Editing a nanobody against a bacterial phosphohistidine phosphatase

The nanobody covered a surface of this bacterial phosphohistidine phosphatase that ran from two helices, across a glycine-rich loop, to a patch of arginines and lysines. All structures and binding effects described here were computed, and none was measured.

Target sequence: MRTLIVLRHAKAAQVPGLADRDRPLTERGERDAGRVGDEIRALGYEPDLVLCSPSLRTRRTAELAFPDRSVSFERDIYEAYADDLLALVRLQDPEAETLVLCGHNPGVHELALGLAGGDYGFRPGAFAVIQTGSAWVDLWPGEGRLVTHWDPKQA

Starting nanobody: QVQLQESGGGLVQPGGSLRLSCAASGRTLRRSTKSWFRQAPGKEREFVAVAASSGDSAFYADSVQGRFTVSRDDAKNTVYLQMNSLKPEDTAVYYCAIYDYYNDDDVNTYWGQGTQVTVSS

This is the structural model for those sequences.
Amino acid sequence: MRTLIVLRHAKAAQVPGLADRDRPLTERGERDAGRVGDEIRALGYEPDLVLCSPSLRTRRTAELAFPDRSVSFERDIYEAYADDLLALVRLQDPEAETLVLCGHNPGVHELALGLAGGDYGFRPGAFAVIQTGSAWVDLWPGEGRLVTHWDPKQA
Amino acid sequence: QVQLQESGGGLVQPGGSLRLSCAASGRTLRRSTKSWFRQAPGKEREFVAVAASSGDSAFYADSVQGRFTVSRDDAKNTVYLQMNSLKPEDTAVYYCAIYDYYNDDDVNTYWGQGTQVTVSS
């Protein structure tokens, strides 16, 4: 059984004149990113790999949530569509059992809905835990099961 | 204020087709995910299809893959569900849902009131 945790970056600041990929987390975003990590661990998950967009807000979210985990910075996650995200997940090491994908809306929200359905929004810091009996290379829309969804505003 | 109205439901025989529409009124929802859900009597609401906010990408629940097609017309603020090869198991109230990503902070979620689809021989 394989677990994909689809994670949207925590709350980021709007800073006039700053390039989008350089937007930092807010103070709330930093606290929420730590809470994301705490919640994932409390659910019993430890990622084998974190696939993360290279933007500052996604990178910082991953660093605060998973300070001692391998992070792969994947340019293709930045502003990716859900199909591109699925293709990336399907390429991952067949021995990896738990993956985190940290990225951006709408792509990450649409991926989570496409894999496992569910009835939830995807606010900053939200994640969905999706399980499949398929190998990563065989993962297909509709084949996931939503285990849970969480976001910092609900907690 | 955004309001959603589904239409196109009805009674159809097994193997038949229906086309559902969901029109949004109010402001234009440019950065949005448009989706369909359904709820059969005594069951939880389940995902049917999502029309991605970009391109022509769409995702489907396994139970409807190959039979249903979701599409969107953003100029008309409308999402469609073409349902072919209908089965009695498709009998449900069908709801559209729109997830609006108008900023980076929140996702506004809008639901329609639903339209009944009945597949009966």

Residues are numbered sequentially along each chain, rather than by an antibody scheme. The nanobody's CDR2 loop lay on the helices, its framework covered the glycine-rich loop, and CDR3 reached the basic patch. Each step was compared with the template, meaning the best design so far, and every edit was to the nanobody.

The first step was S53L in CDR2. The serine had rested against the target's P106 and hydrogen-bonded to E110 through both side chain and backbone. The predicted effect was neutral, so the template stayed. Leucine kept the P106 contact and the backbone bond, which suggested that the hydroxyl was dispensable here.

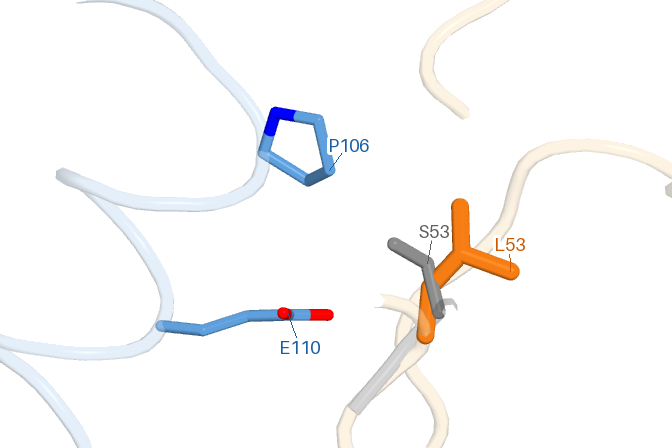
S53L beside the target's P106 and E110, with the old side chain gray, the new one orange and target residues blue, as in all the close-ups. These views use one predicted model apiece and draw its polar contacts as dashes; the text counts only contacts that most of the models share.

D105G removed a CDR3 aspartate that had formed a salt bridge with the target's K11. This design outperformed in silico and became the template. Glycine made a backbone hydrogen bond to the target's R8 instead. Its flexibility may have let the loop settle against the basic patch.

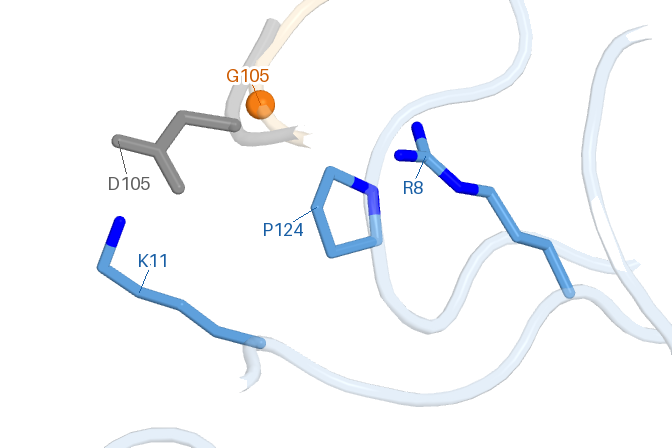
D105G with the target's R8, K11 and P124.

Y101L replaced a CDR3 tyrosine that had lain against the target's N105, P106 and H109 and hydrogen-bonded to H109. The result was a far poorer predicted binder and was dropped. Leucine touched the same residues but could not make the hydrogen bond, and the nanobody's Y99 lost contact with the target's L113. This partly polar site probably needed more than hydrophobic bulk.

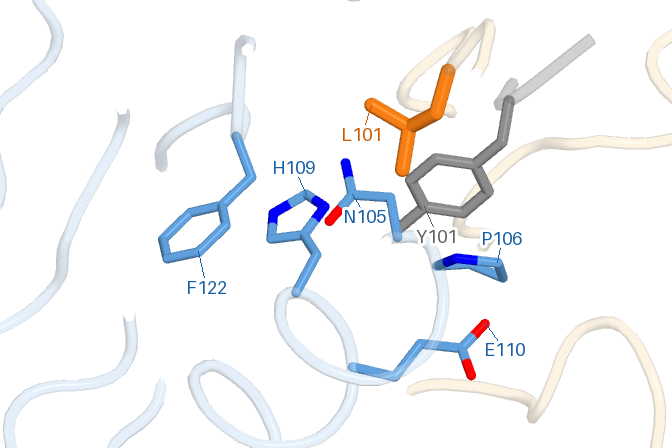
Y101L with the target's N105, P106, H109, E110 and F122.

D104G/D106S changed two CDR3 aspartates. D104 had formed salt bridges with the target's R8 and R23 and hydrogen bonds with R8 and H9, while D106 had touched R123 and paired with K153. By the model, the variant was much less likely to bind, and it was discarded. No reliable bound structure emerged. Removing both charges may have unmoored the loop, though the two edits could not be judged separately.

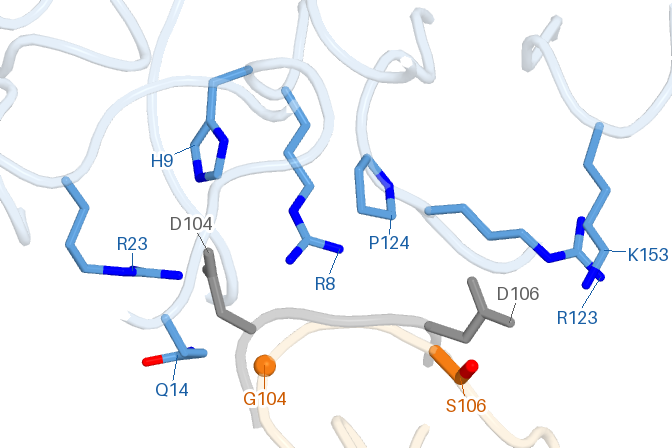
D104G/D106S with the target's R8, H9, Q14, R23, R123, P124 and K153.

F59Y added a hydroxyl to a CDR2 ring that sat against the target's A82, G114 and P141. Predicted binding held level, and phenylalanine was retained. Tyrosine preserved those contacts and hydrogen-bonded to the backbone and side chain of the target's D83. Such bonds may only have replaced ones to water.

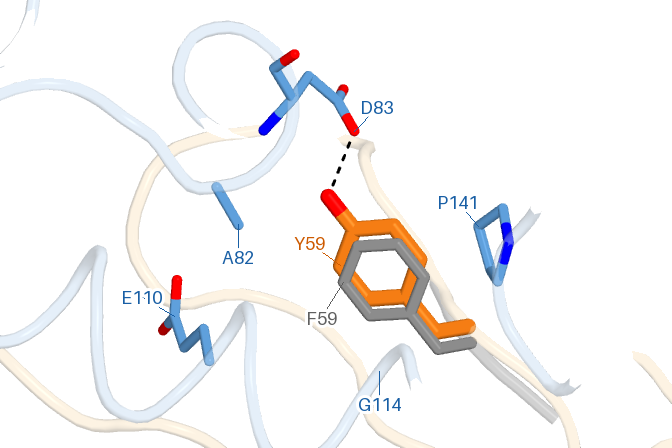
F59Y with the target's A82, D83, E110, G114 and P141.

A52L enlarged a CDR2 residue that had only grazed the target's E110. The predicted effect was positive, and the edit entered the template. Leucine nestled against the target's A82, D83 and E110, while the nanobody's F47 and F59 gained contacts with the target's G114 and L111, respectively. It probably filled spare room between the helices, where even acidic residues offer carbon atoms to lean on.

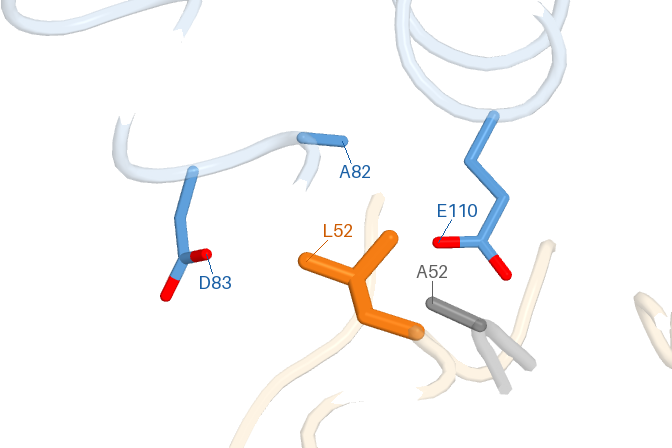
A52L with the target's A82, D83 and E110.

Y101I/V107S altered the CDR3 tyrosine bonded to the target's H109, along with a valine that touched the target's F122. The pair underperformed in silico and was not kept. Isoleucine reached the target's N105 and P106 but lost H109, and serine only brushed its neighbors. Losing the tyrosine was a plausible cause, given Y101L, but the valine edit may have contributed.

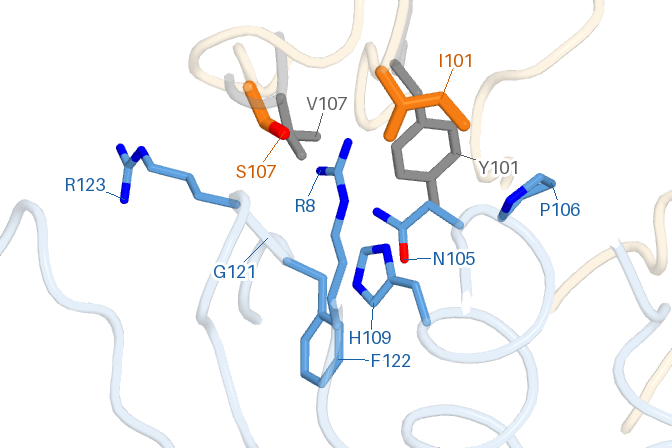
Y101I/V107S with the target's R8, N105, P106, H109, G121, F122 and R123.

N108I changed a CDR3 asparagine with no consistent target contact. The predicted effect was strongly negative, so asparagine stayed. Isoleucine made no lasting contact either, but the nanobody's F47 lost the target's L113 and G114, and its L52 lost D83. Direct contacts did not explain this; the asparagine may have supported the loop's shape.

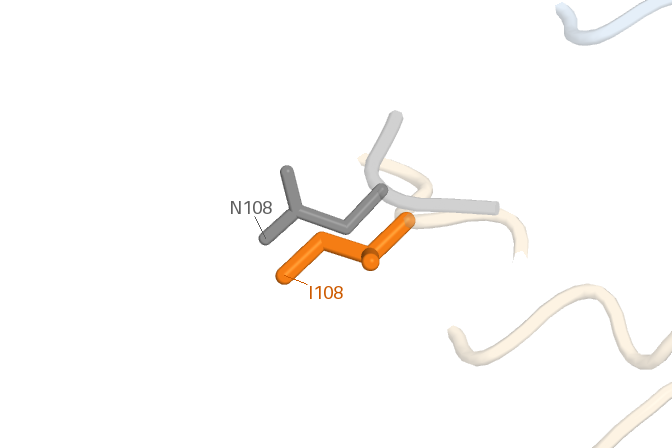
N108I, with no target residue near enough to draw.

R31H/G105D changed a CDR1 arginine that had no stable hold on the target and restored aspartate in place of the glycine bonded to the target's R8. This was a better predicted binder and became the template. H31 also stayed clear of the target, D105 regained its salt bridge with K11, and the nanobody's T33 switched from the target's E110 to H109. Neither edit could be credited alone, and since removing D105 had helped earlier, the salt bridge was not a sufficient explanation.

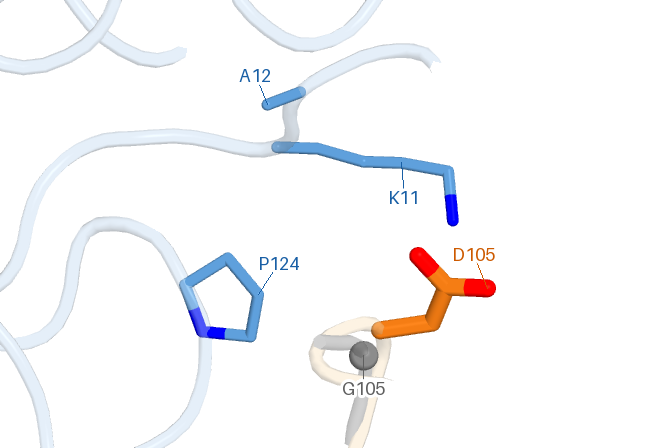
G105D with the target's K11, A12 and P124.

S53Y/Y101W enlarged two side chains. In this template, S53 touched the target's Y81 and bonded to E110, while Y101 touched N105, H109 and F122 and hydrogen-bonded to H109 and the F122 backbone. The variant underperformed badly in silico and was set aside. Y53 lay on the target's Y81 and P106, keeping only the backbone bond to E110, and tryptophan lost both H109 and F122. The larger ring probably could not mimic the tyrosine, although either edit could have done harm.

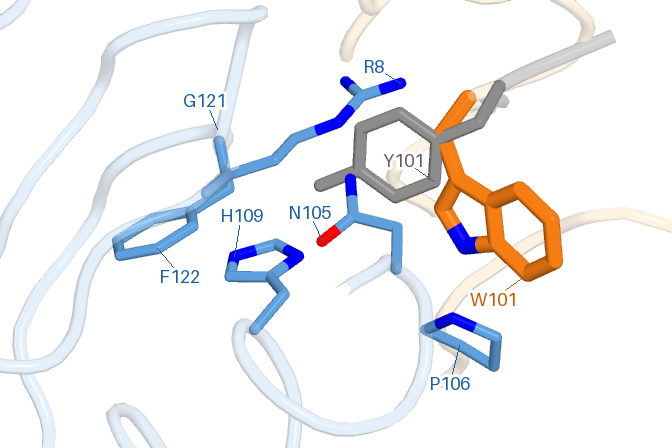
Y101W with the target's R8, N105, P106, H109, G121 and F122.

D105S again removed the aspartate paired with the target's K11. The model found binding about as likely as before, and the template stood. Serine made a backbone hydrogen bond to the target's R8, as glycine had, perhaps offsetting the lost salt bridge.

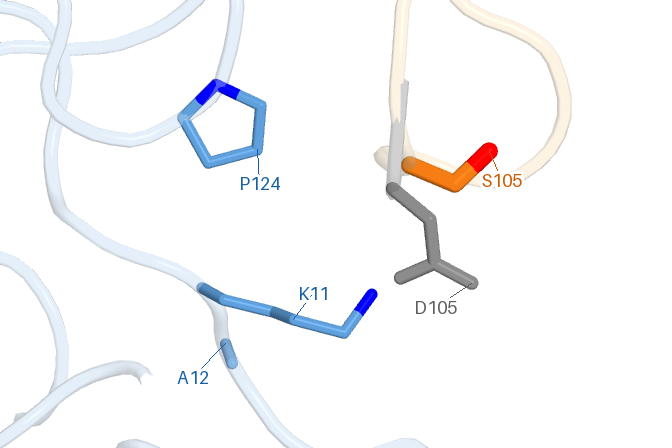
D105S with the target's K11, A12 and P124.

S32A trimmed a CDR1 serine that had skimmed the target's P106 and E110. There was no real predicted effect, and the edit was not adopted. Alanine made no persistent contact, so the serine had probably contributed little.

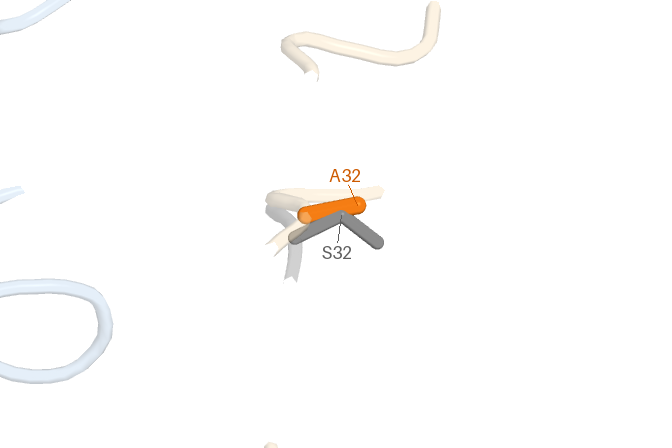
S32A, with no target residue within drawing range.

D105N swapped the partner of the target's K11 for an uncharged residue of similar shape. It performed on a par with the template in silico, and aspartate remained. Asparagine only brushed the target's K11, A12, Q14 and P124, suggesting that this position did not need a charge.

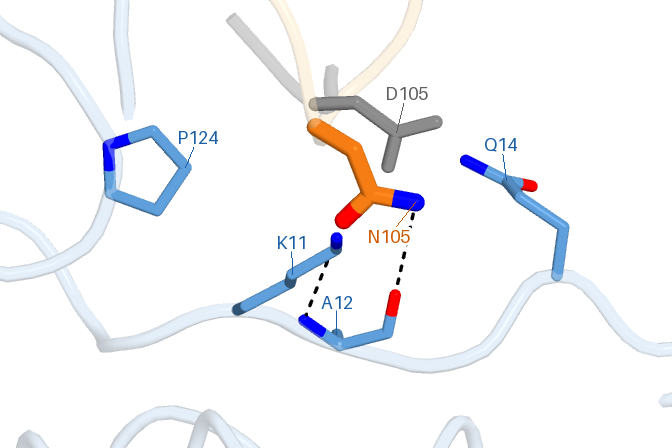
D105N with the target's K11, A12, Q14 and P124.

L52Y/S54Y put two rings into CDR2. L52 had pressed against the target's D83 and E110, and S54 had touched Y81 and hydrogen-bonded to D83. The design was much less likely to bind, by the model, and was rejected. Y52 met the target's A82, E110 and G114 and bonded to the E110 backbone, Y54 kept only Y81, and neither held D83. The nanobody's F47 also lost the target's L113, so the combined bulk may have shifted the interface.

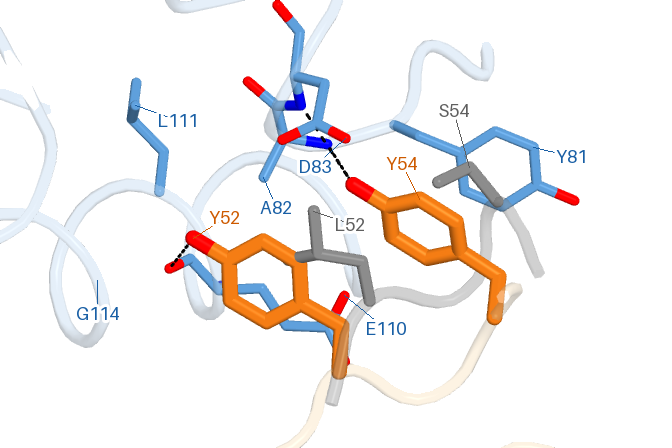
L52Y/S54Y with the target's Y81, A82, D83, E110, L111 and G114.

Y99K replaced a CDR3 tyrosine that lay across the target's H109, Y120 and G121 and hydrogen-bonded to D119. A large negative effect was predicted, and tyrosine stayed. The model could not place this variant with confidence. Although lysine might in principle pair with D119, a flexible, charged chain was probably a poor substitute for a flat ring against this loop.

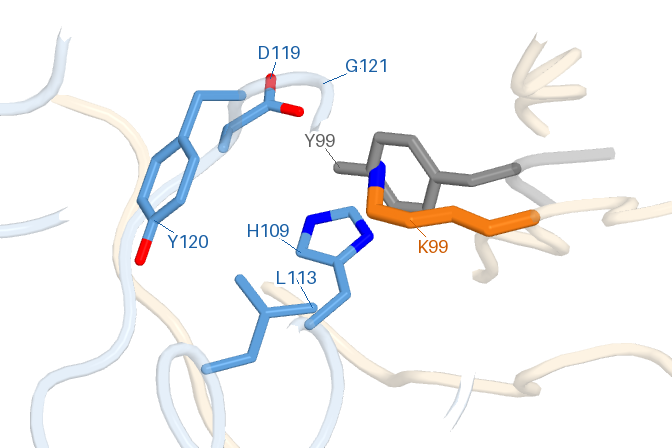
Y99K with the target's H109, L113, D119, Y120 and G121.

S53E/F59L changed the serine bonded to the target's E110 and the phenylalanine that by now touched the target's A82, D83, L86, L111, G114 and P141. This made a much poorer predicted binder, which was not carried forward. Glutamate lost both bonds to E110, and leucine reached only G114 and P141. Repulsion between the two glutamates and an underfilled hydrophobic pocket were both plausible causes.

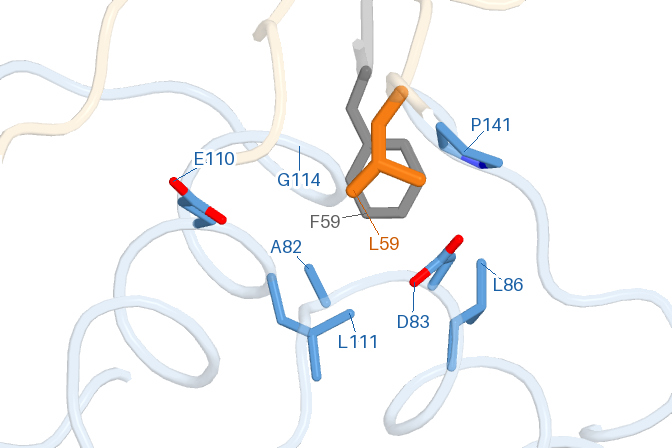
F59L with the target's A82, D83, L86, E110, L111, G114 and P141.

S53Y/D106S paired an edit to that same serine, beside the target's Y81 and E110, with removal of the aspartate bridging R123 and K153. In silico it underperformed by a wide margin, leaving the template in place. Y53 touched the target's P106 and kept the backbone bond to E110, while S106 scarcely reached R123. The nanobody's R45 also lost its salt bridge to the target's D119. Lost charge pairing may have mattered, but neither edit was ever tested alone.

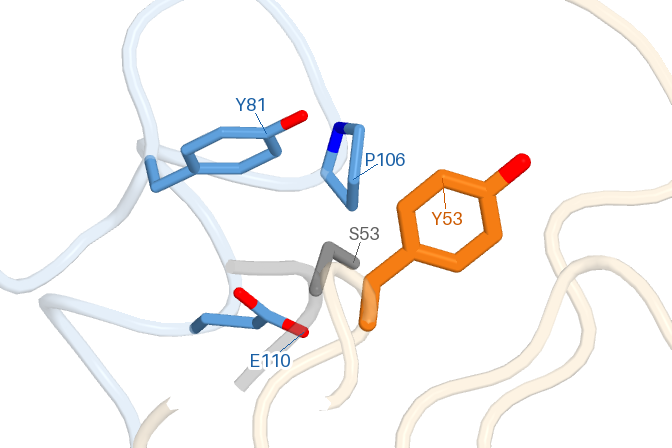
S53Y with the target's Y81, P106 and E110.

D104Q neutralized the aspartate paired with the target's R8 and R23. Predicted binding was essentially unchanged, and the template was kept. Glutamine hydrogen-bonded to the target's Q14 and R23, so a neutral polar group could apparently stand in for the charge.

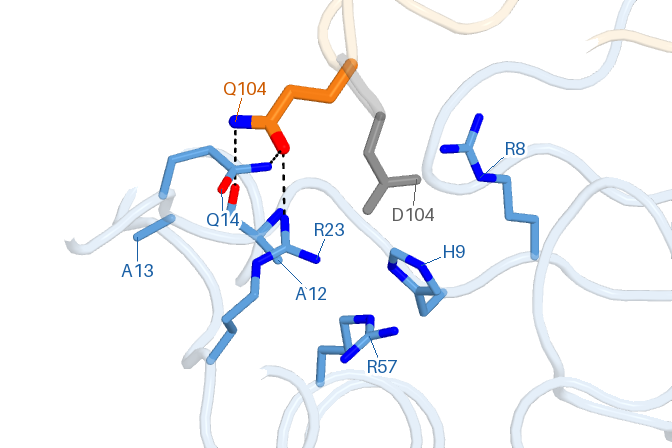
D104Q with the target's R8, H9, A12, A13, Q14, R23 and R57.

The best design overall came from the R31H/G105D step. Because position 105 had returned to aspartate, it differed from the start only by R31H/A52L. It was a far better predicted binder than the starting nanobody, with a confidently modelled interface.

Final nanobody: QVQLQESGGGLVQPGGSLRLSCAASGRTLRHSTKSWFRQAPGKEREFVAVALSSGDSAFYADSVQGRFTVSRDDAKNTVYLQMNSLKPEDTAVYYCAIYDYYNDDDVNTYWGQGTQVTVSS

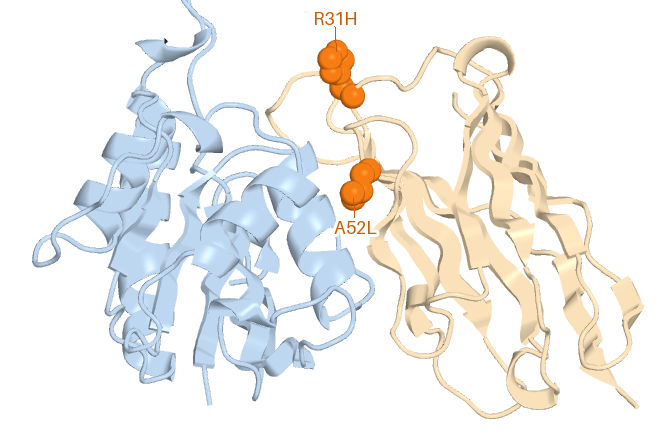
The whole final complex, with the target pale blue, the nanobody pale orange and the side chains that differ from the start as orange spheres.

Against this target, the predictions favored two CDR3 tyrosines: Y99 over the target's H109 and glycine-rich loop, and Y101 bonded to H109 and the F122 backbone. In CDR2, they favored leucine over alanine at 52, against the target's D83 and E110, and accepted phenylalanine or tyrosine at 59, in the pocket by A82, G114 and P141. The unedited framework residues F37, R45, F47 and W111 covered the target's L113, G114 and G117 to D119.

At the basic patch, the predictions favored a polar, acidic loop without requiring every charge. The nanobody's position 104 accepted glutamine and 105 accepted glycine, serine or asparagine, whereas both designs lacking D106 fared much worse, each alongside another edit. H31 belonged to the best design, though its role remained unclear.

The predictions argued against replacing either CDR3 tyrosine with the residues tried, and against isoleucine at 108 despite its lack of contact. Less certainly, since these edits came only in pairs, they disfavored bulky rings at 52 to 54, an acid at 53 beside the target's E110, and a smaller side chain at 59.